# Side-chain substitutions in a nanobody directed at a DUF2493 domain

A protein surface rich in alanine and other aliphatic residues offers few partners for hydrogen bonds and little relief for a binder to grip. The site considered here, on a DUF2493 domain-containing protein from Synechococcales, poses this problem: a largely nonpolar helical face lies beside a group of strands, with only a few polar side chains among them. The binder is a 113-residue nanobody (VHH), numbered sequentially rather than by an antibody scheme. All structures are predictions, and every effect on binding is computed from the modelled interface, not measured.

Target sequence: MIVTSGGRDLAWKPAVVEAAIKEAAGGQAVLQLLHGGARGADSLVDRAARRLGWPVVAVSAEWDRYRQAAGPIRNRKMLEAAVMAAAAVEGDVLVLGFPGGAGTRDCLRYAQLLRRSGKSVRVERLH

Starting nanobody: EVQLVESGGGVVQPGGSLRLSCVASRITINLDFVAWYRQTPGNQRDWLATIAEFGIILYADSVKGRFTVSRDNAKNTVYLQMNSLRPEDTALYYCRDLRYDYWGQGTLVTVSS

Predicted starting complex, target first:
Amino acid sequence: MIVTSGGRDLAWKPAVVEAAIKEAAGGQAVLQLLHGGARGADSLVDRAARRLGWPVVAVSAEWDRYRQAAGPIRNRKMLEAAVMAAAAVEGDVLVLGFPGGAGTRDCLRYAQLLRRSGKSVRVERLH
Amino acid sequence: EVQLVESGGGVVQPGGSLRLSCVASRITINLDFVAWYRQTPGNQRDWLATIAEFGIILYADSVKGRFTVSRDNAKNTVYLQMNSLRPEDTALYYCRDLRYDYWGQGTLVTVSS
């Protein structure tokens, strides 16, 4: 399982994003990639993963229901879903952080909490 | 005690179809994260499919295109539709609640001519 997060204004070239996620996977089978469904990093990753033939799910925030908390709630739900799906096959979750703002920092912070609690989570930041 | 209950197993000829059901014994247990497994004697349980929130649906390569997992939220029931069954699909089939790690007792599927 791969989970990505990054800025809405990320302007990396599509080929750079594709190379980054391919290298991070390290030739391992990717059961699914999850991202937040926003513009910028999420859109670039969605396209790149589809070009690699990876299954992709966009996990959108519920702004109407949760307002300002929608982003953090979505990040927690997305990461927990990835952990549960990976556990079904005794697999790992790789969390990739692209350059981004507060939403990306929140996502990576929660991923580190899951890792420290003993979940099979790795967190990598991309520059 | 909370249990998951599988049903719908039986004997079917090769090429046939069966639909398995998974329900929780308590109405308060939501089946948001459910996986299907199967087991033959002397072997470990093999993962087949997962259905979860956010439209997450995953299949093992051995069953892609033949098995379909689905959920009916009104009935709080998860299904495994098995088509084009083969003799090697003969096994005890289990559902598992991934959130609380509950297992059912299994339903037997026999594919034989």

The target's helical face comprises K77, E80, A81, A82, M84, A85, A88 and V89. Its strands contribute M1, Q32, L34 and V57 to V59, and a loop adds L31. Each trial makes one mutation in the incumbent, the best design up to that point, and is compared with it.

## The margins of CDR2 and CDR3

Trial 1 introduces L58P in CDR2, where the leucine rests against target Q32. Predicted affinity is essentially unchanged, and the starting design remains the incumbent. Proline keeps the Q32 contact, while binder W47 gains target L31 and binder F54 loses target A81. The position appears to accept a compact nonpolar residue, even one that constrains the backbone.

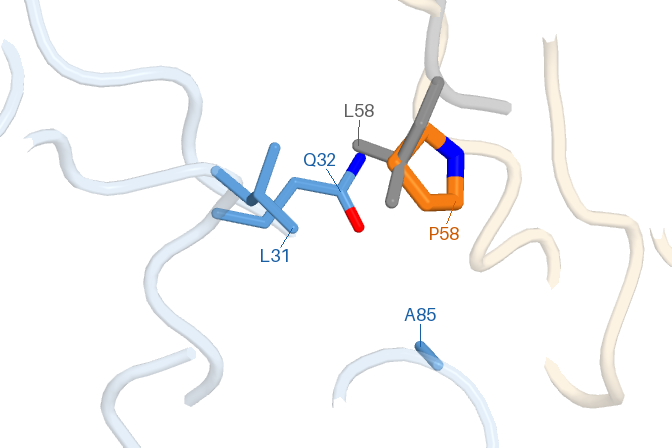
L58P near target L31, Q32 and A85, with the old side chain in gray, the new one in orange and target residues in blue. Dashes in these pictures mark polar contacts in a single prediction; the text goes by what most predictions agree on, which may be fewer bonds.

Trial 2, Y100N, replaces a CDR3 tyrosine that has no persistent contact with the target. The variant scores level with the incumbent and is not retained. Asparagine is equally uninvolved, which probably explains why the ring is dispensable. Binder F54 again leaves target A81 without evident cost.

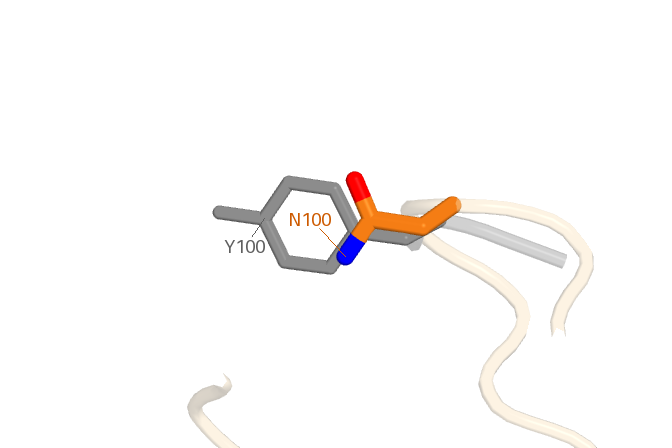
Y100N, with no target residue near enough to be drawn.

## The surface facing target A88

In trial 3, T50K alters a CDR2 threonine that only grazes target A88. The variant scores far below the incumbent. No reliable binding mode emerges, so the cause can only be inferred: a long, charged side chain probably finds neither room nor a counter-charge opposite the helix's alanines.

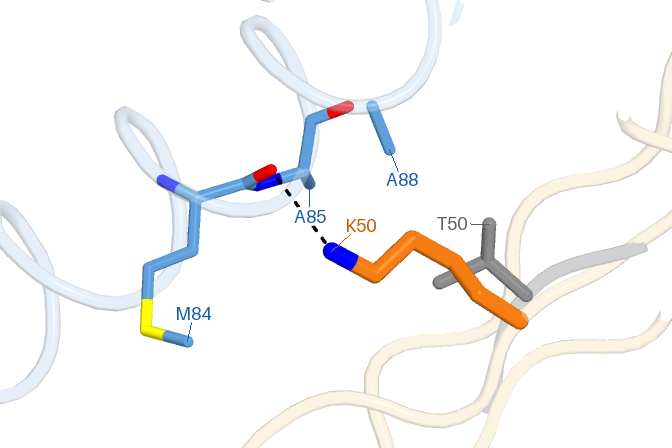
T50K beside target M84, A85 and A88.

Trial 4 tests L98N in CDR3, whose leucine lies against target A88. This mutation is expected to reduce affinity and is set aside. Asparagine makes only marginal contact with A88, although binder F33 picks up target A85. An amide is likely a poor substitute for hydrocarbon next to a methyl group, which cannot satisfy its hydrogen-bonding needs.

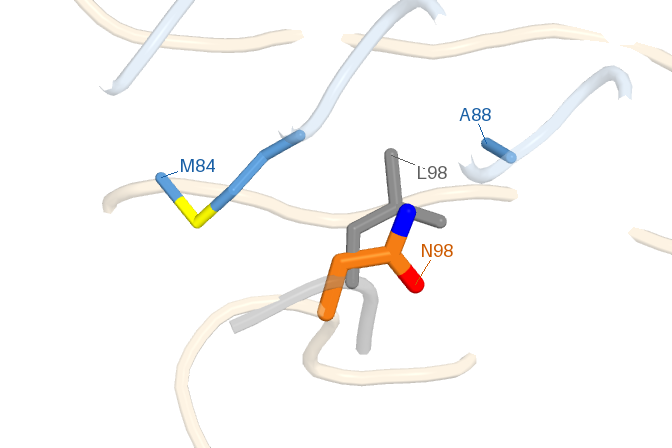
L98N beside target M84 and A88.

Trial 5 makes A35H in CDR1, at an alanine that just brushes target A88. The result is a much poorer predicted binder, and the model cannot place it on the target with confidence. The alanine's slight contact may reflect its small size more than any spare room, in which case an imidazole ring would hold the two surfaces apart.

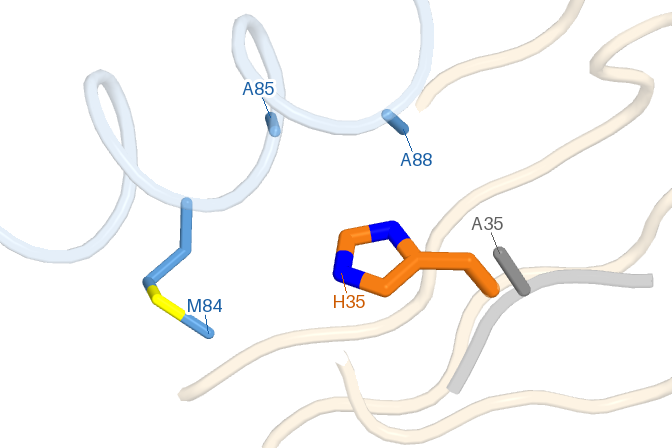
A35H beside target M84, A85 and A88.

## The three loops around the helix

The mutation in trial 6 is F33L, at a CDR1 phenylalanine that covers target A81 and M84. The variant is predicted to bind more weakly, so the phenylalanine stays. Leucine retains M84 but no longer reaches A81, and binder F54 also loses A81. Leaving that alanine uncovered by both residues is a plausible cause.

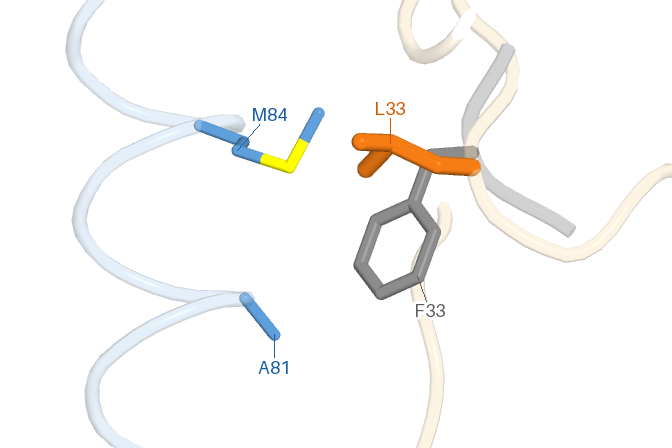
F33L beside target A81 and M84.

Trial 7 applies the same exchange in CDR2, F54L, where the ring meets target V59, K77 and A81. There is no appreciable change in predicted binding, and the incumbent stands. Leucine holds V59 and K77 while giving up A81, suggesting that an aromatic ring is unnecessary here.

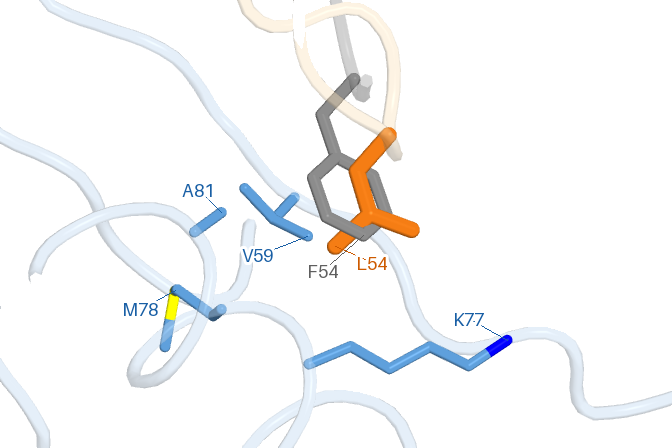
F54L among target V59, K77, M78 and A81.

Trial 8, R99I, replaces the CDR3 arginine that lies along target M84. The variant is expected to be a far weaker binder, and its position on the target becomes uncertain. Although isoleucine might seem a natural partner for methionine, it lacks arginine's reach, flexibility and charge, any of which could matter.

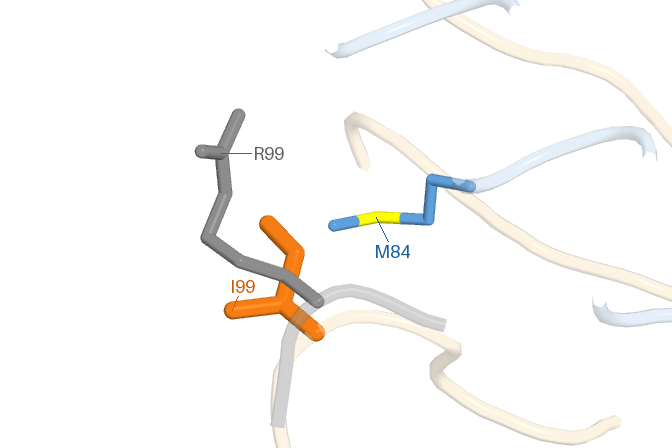
R99I beside target M84.

Trial 9 revisits this arginine and its contact with target M84 through R99H. The variant scores below the incumbent, and arginine is kept. Histidine still touches M84, so that contact alone does not account for the preference. Both replacements are shorter and largely or wholly uncharged, consistent with a need for a long cationic side chain near target E80.

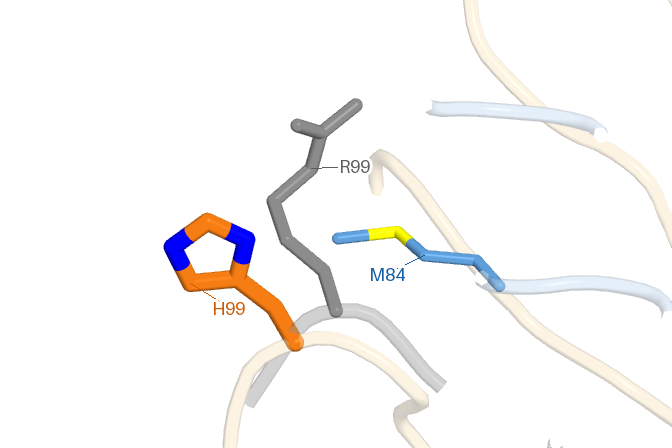
R99H beside target M84.

Trial 10 reverses a charge in CDR2 with E53K; the glutamate makes no lasting contact with the target. A weaker binder is expected, and the mutation is dropped. Lysine makes no lasting contact either. Elsewhere, binder I56 gains target A81, binder L58 gains L31, and the backbone of binder I57 forms a hydrogen bond to Q32. These gains do not explain the decline, which might involve longer-range electrostatics or loop conformation.

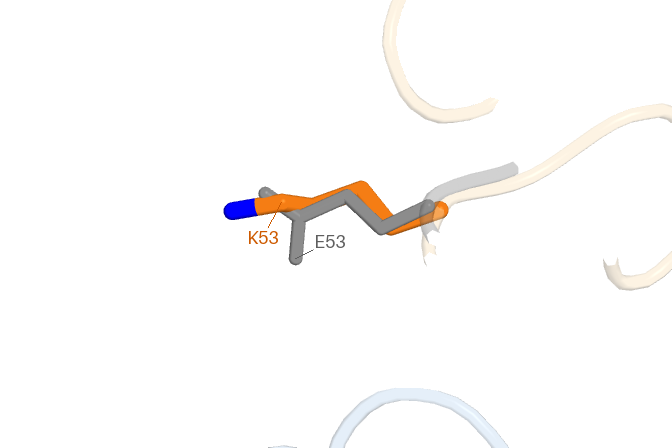
E53K, with no target residue within drawing range.

In trial 11, F54V shortens the side chain that contacts target V59, K77 and A81. The variant is predicted to bind more tightly and becomes the incumbent. Valine keeps V59 and K77 but not A81. Binder I56 now reaches target A81 and A85, and binder L58 reaches L31. The smaller residue probably lets the rest of CDR2 settle closer, an adjustment not seen with leucine.

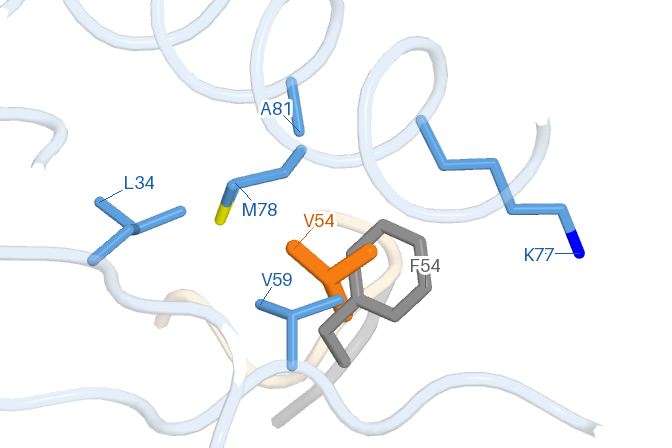
F54V among target L34, V59, K77, M78 and A81.

Trial 12 introduces L98W into this new incumbent, in which the leucine touches target M84 as well as A88. The mutation is expected to reduce affinity sharply, and no dependable complex is obtained. The indole is probably too bulky for the gap between CDR3 and the helix. Together with the asparagine result, this suggests that both size and polarity matter here.

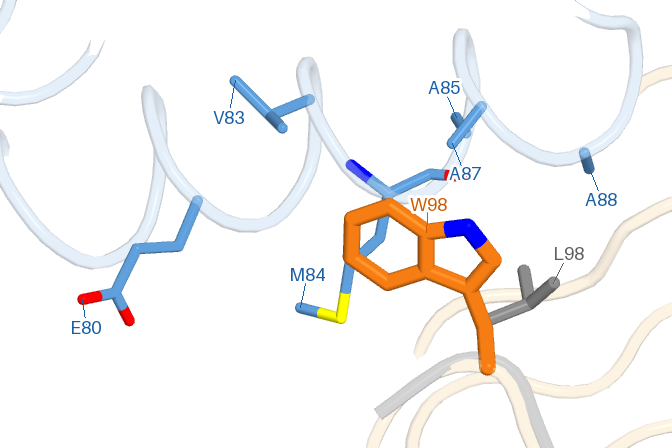
L98W, superimposed on the earlier design's pose, with target E80, V83, M84, A85, A87 and A88.

Trial 13, F33H, returns to the CDR1 ring over target A81 and M84. This variant scores above the incumbent and replaces it, carrying F54V along. Histidine preserves both contacts, while binder T50 gains target A85 and binder V54 gains M78. A smaller ring may allow a closer approach while still spanning A81 and M84, which leucine does not do.

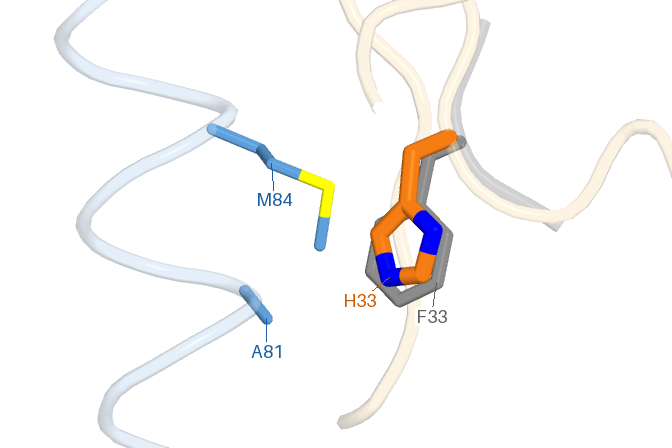
F33H beside target A81 and M84.

## CDR2 at the strands

Trial 14 tests L58I, at a leucine now touching target L31 and Q32. The two designs are comparable as predicted binders, and leucine stays. Isoleucine makes the same contacts. As with proline, the exact shape of the nonpolar side chain seems to matter little.

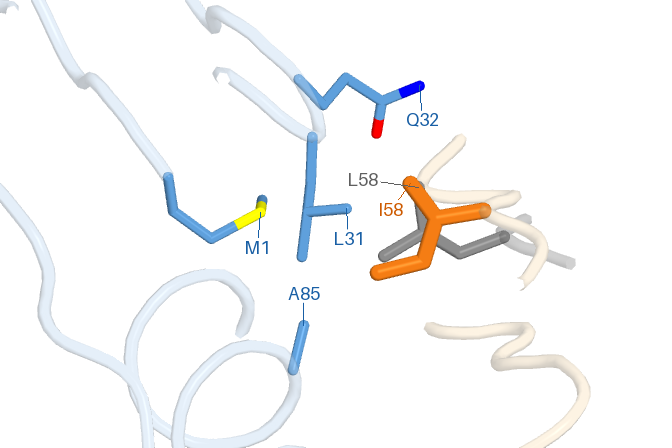
L58I near target M1, L31, Q32 and A85.

Trial 15 makes V54W, where the valine sits against target V59, K77 and M78. The variant is predicted to bind much more weakly and is discarded. Tryptophan retains only K77, and its neighbors rearrange: binder I56 leaves target A85 and gains V59, binder L58 gains M1, and binder W47 gains L31. The large ring probably displaces CDR2, in keeping with valine's advantage over phenylalanine.

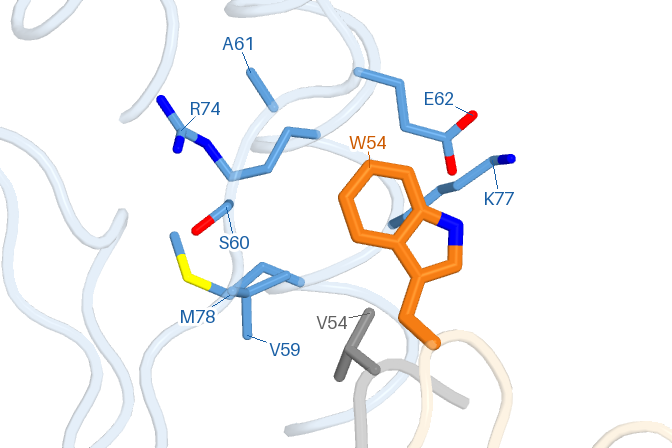
V54W among target V59, S60, A61, E62, R74, K77 and M78.

In trial 16, I56V trims a residue that bridges target L34 on a strand and A81 and A85 on the helix. The variant scores about the same as the incumbent, which is retained. Valine keeps only L34, and binder V54 loses target M78. These helix contacts appear dispensable in this background, a reminder that lost contacts need not lower predicted affinity.

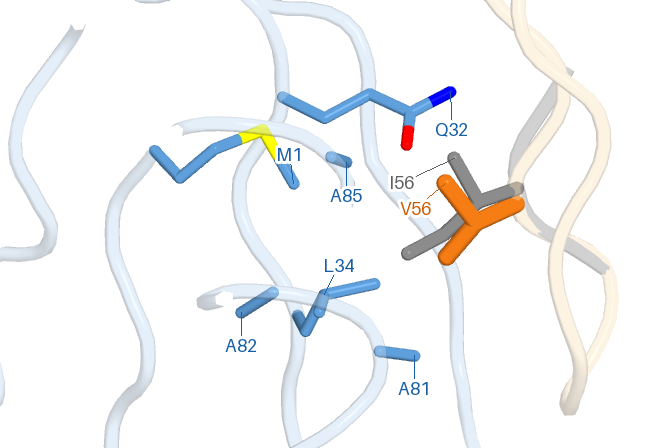
I56V among target M1, Q32, L34, A81, A82 and A85.

## CDR1 and CDR3 across target M84

Trial 17, H33I, exchanges the imidazole lying over target A81 and M84 for an aliphatic side chain. The mutation is expected to enhance affinity and is carried forward. Isoleucine keeps both contacts and adds A85. Binder I56 gains target M1, and the backbone of binder I57 hydrogen-bonds to Q32. In return, binder Y37 loses its hydrogen bond to the backbone of target A88, binder T50 leaves A85, and binder V54 leaves M78. Since leucine fares poorly here, albeit in the starting background, the benefit probably depends on isoleucine's β-branched shape as well as its hydrophobicity.

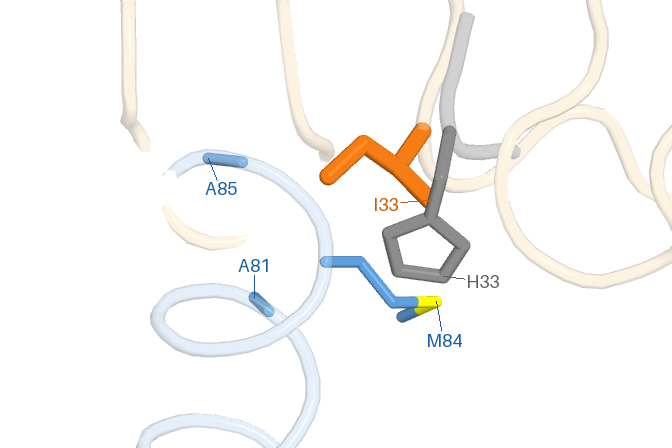
H33I beside target A81, M84 and A85.

Trial 18 introduces I33D at the residue now spanning target A81, M84 and A85. The variant is a poorer predicted binder, so isoleucine remains. Aspartate touches only M84. The binder's Y37 hydrogen bond and T50 contact return, but I56 loses target M1, I57 loses its bond to Q32, and L58 loses L31. A carboxylate is likely costly to desolvate against this nonpolar patch and, like leucine, it fails to cover A81.

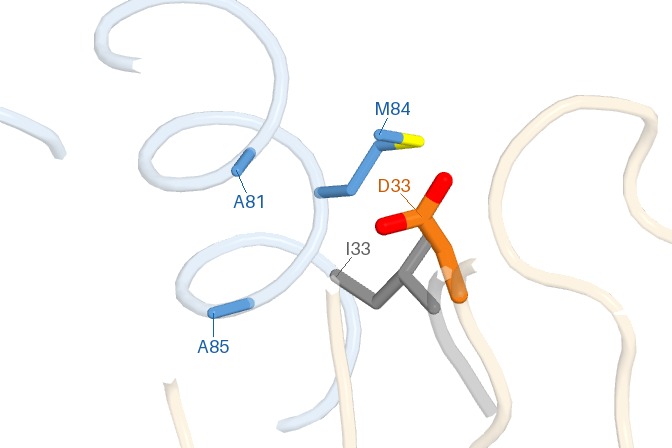
I33D beside target A81, M84 and A85.

Trial 19, L98K, replaces the leucine that contacts target M84 and A88. The variant scores far below the incumbent and is not adopted. Lysine touches the same residues, so the contacts alone do not explain the loss. Its methylene chain can imitate leucine, but it probably brings a charge into nonpolar surroundings with no partner to offset it.

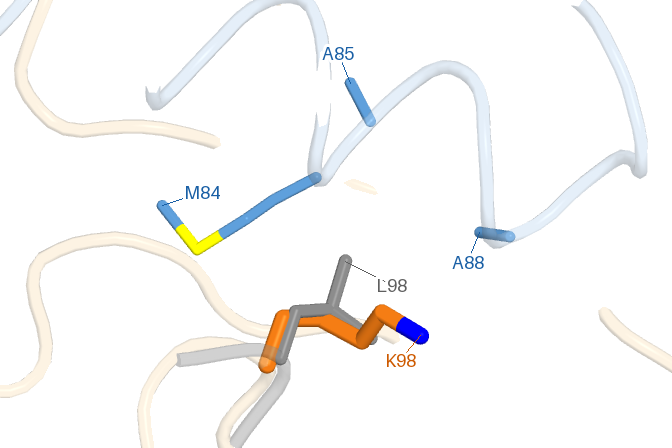
L98K beside target M84, A85 and A88.

## The resulting complex

The best design overall is that of trial 17, which carries F54V and F33I, the latter reached through histidine. It is expected to be a far stronger binder than the starting nanobody, and its interface is predicted with confidence.

Final nanobody: EVQLVESGGGVVQPGGSLRLSCVASRITINLDIVAWYRQTPGNQRDWLATIAEVGIILYADSVKGRFTVSRDNAKNTVYLQMNSLRPEDTALYYCRDLRYDYWGQGTLVTVSS

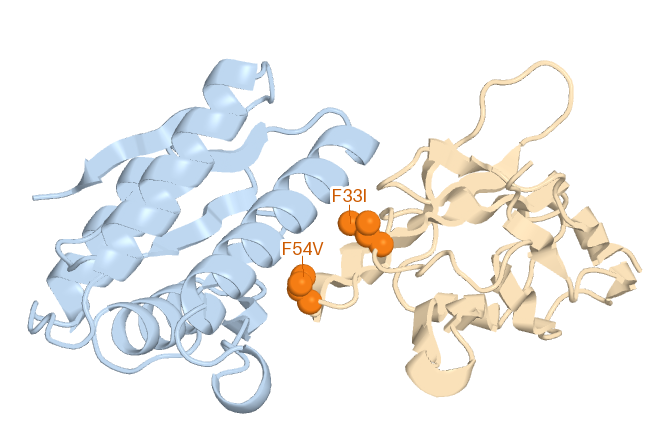
The whole final complex, with the target in pale blue, the binder in pale orange and side chains that differ from the start as orange spheres.

## What the target asks of a binder

The predictions favor close nonpolar coverage of the target's helix by side chains of modest size. Binder position 33 does best with isoleucine, which spans target A81, M84 and A85, and position 98 with leucine, against M84 and A88. Arginine is preferred at binder position 99; in the final model it lies along M84 and forms a salt bridge with E80, which may explain that preference. Framework W47 meets target V89, although this position is untested.

On the strand side, the predictions favor valine at binder position 54, which in the final model contacts target V59, K77 and A81. Binder I56 covers target M1, L34, A81 and A85, the backbone of binder I57 hydrogen-bonds to Q32, and binder L58 rests on L31 and Q32. This edge is more tolerant, accepting valine at 56 and proline or isoleucine at 58.

The predictions argue against tryptophan at binder positions 54 and 98, asparagine or lysine at 98, and leucine or aspartate at 33. They also disfavor replacing the small A35 and T50 with larger polar residues, or reversing the charge of E53. Overall, they point to compact side chains that fit the alanine-rich face, with charge at the interface reserved for a position that can reach a complementary partner.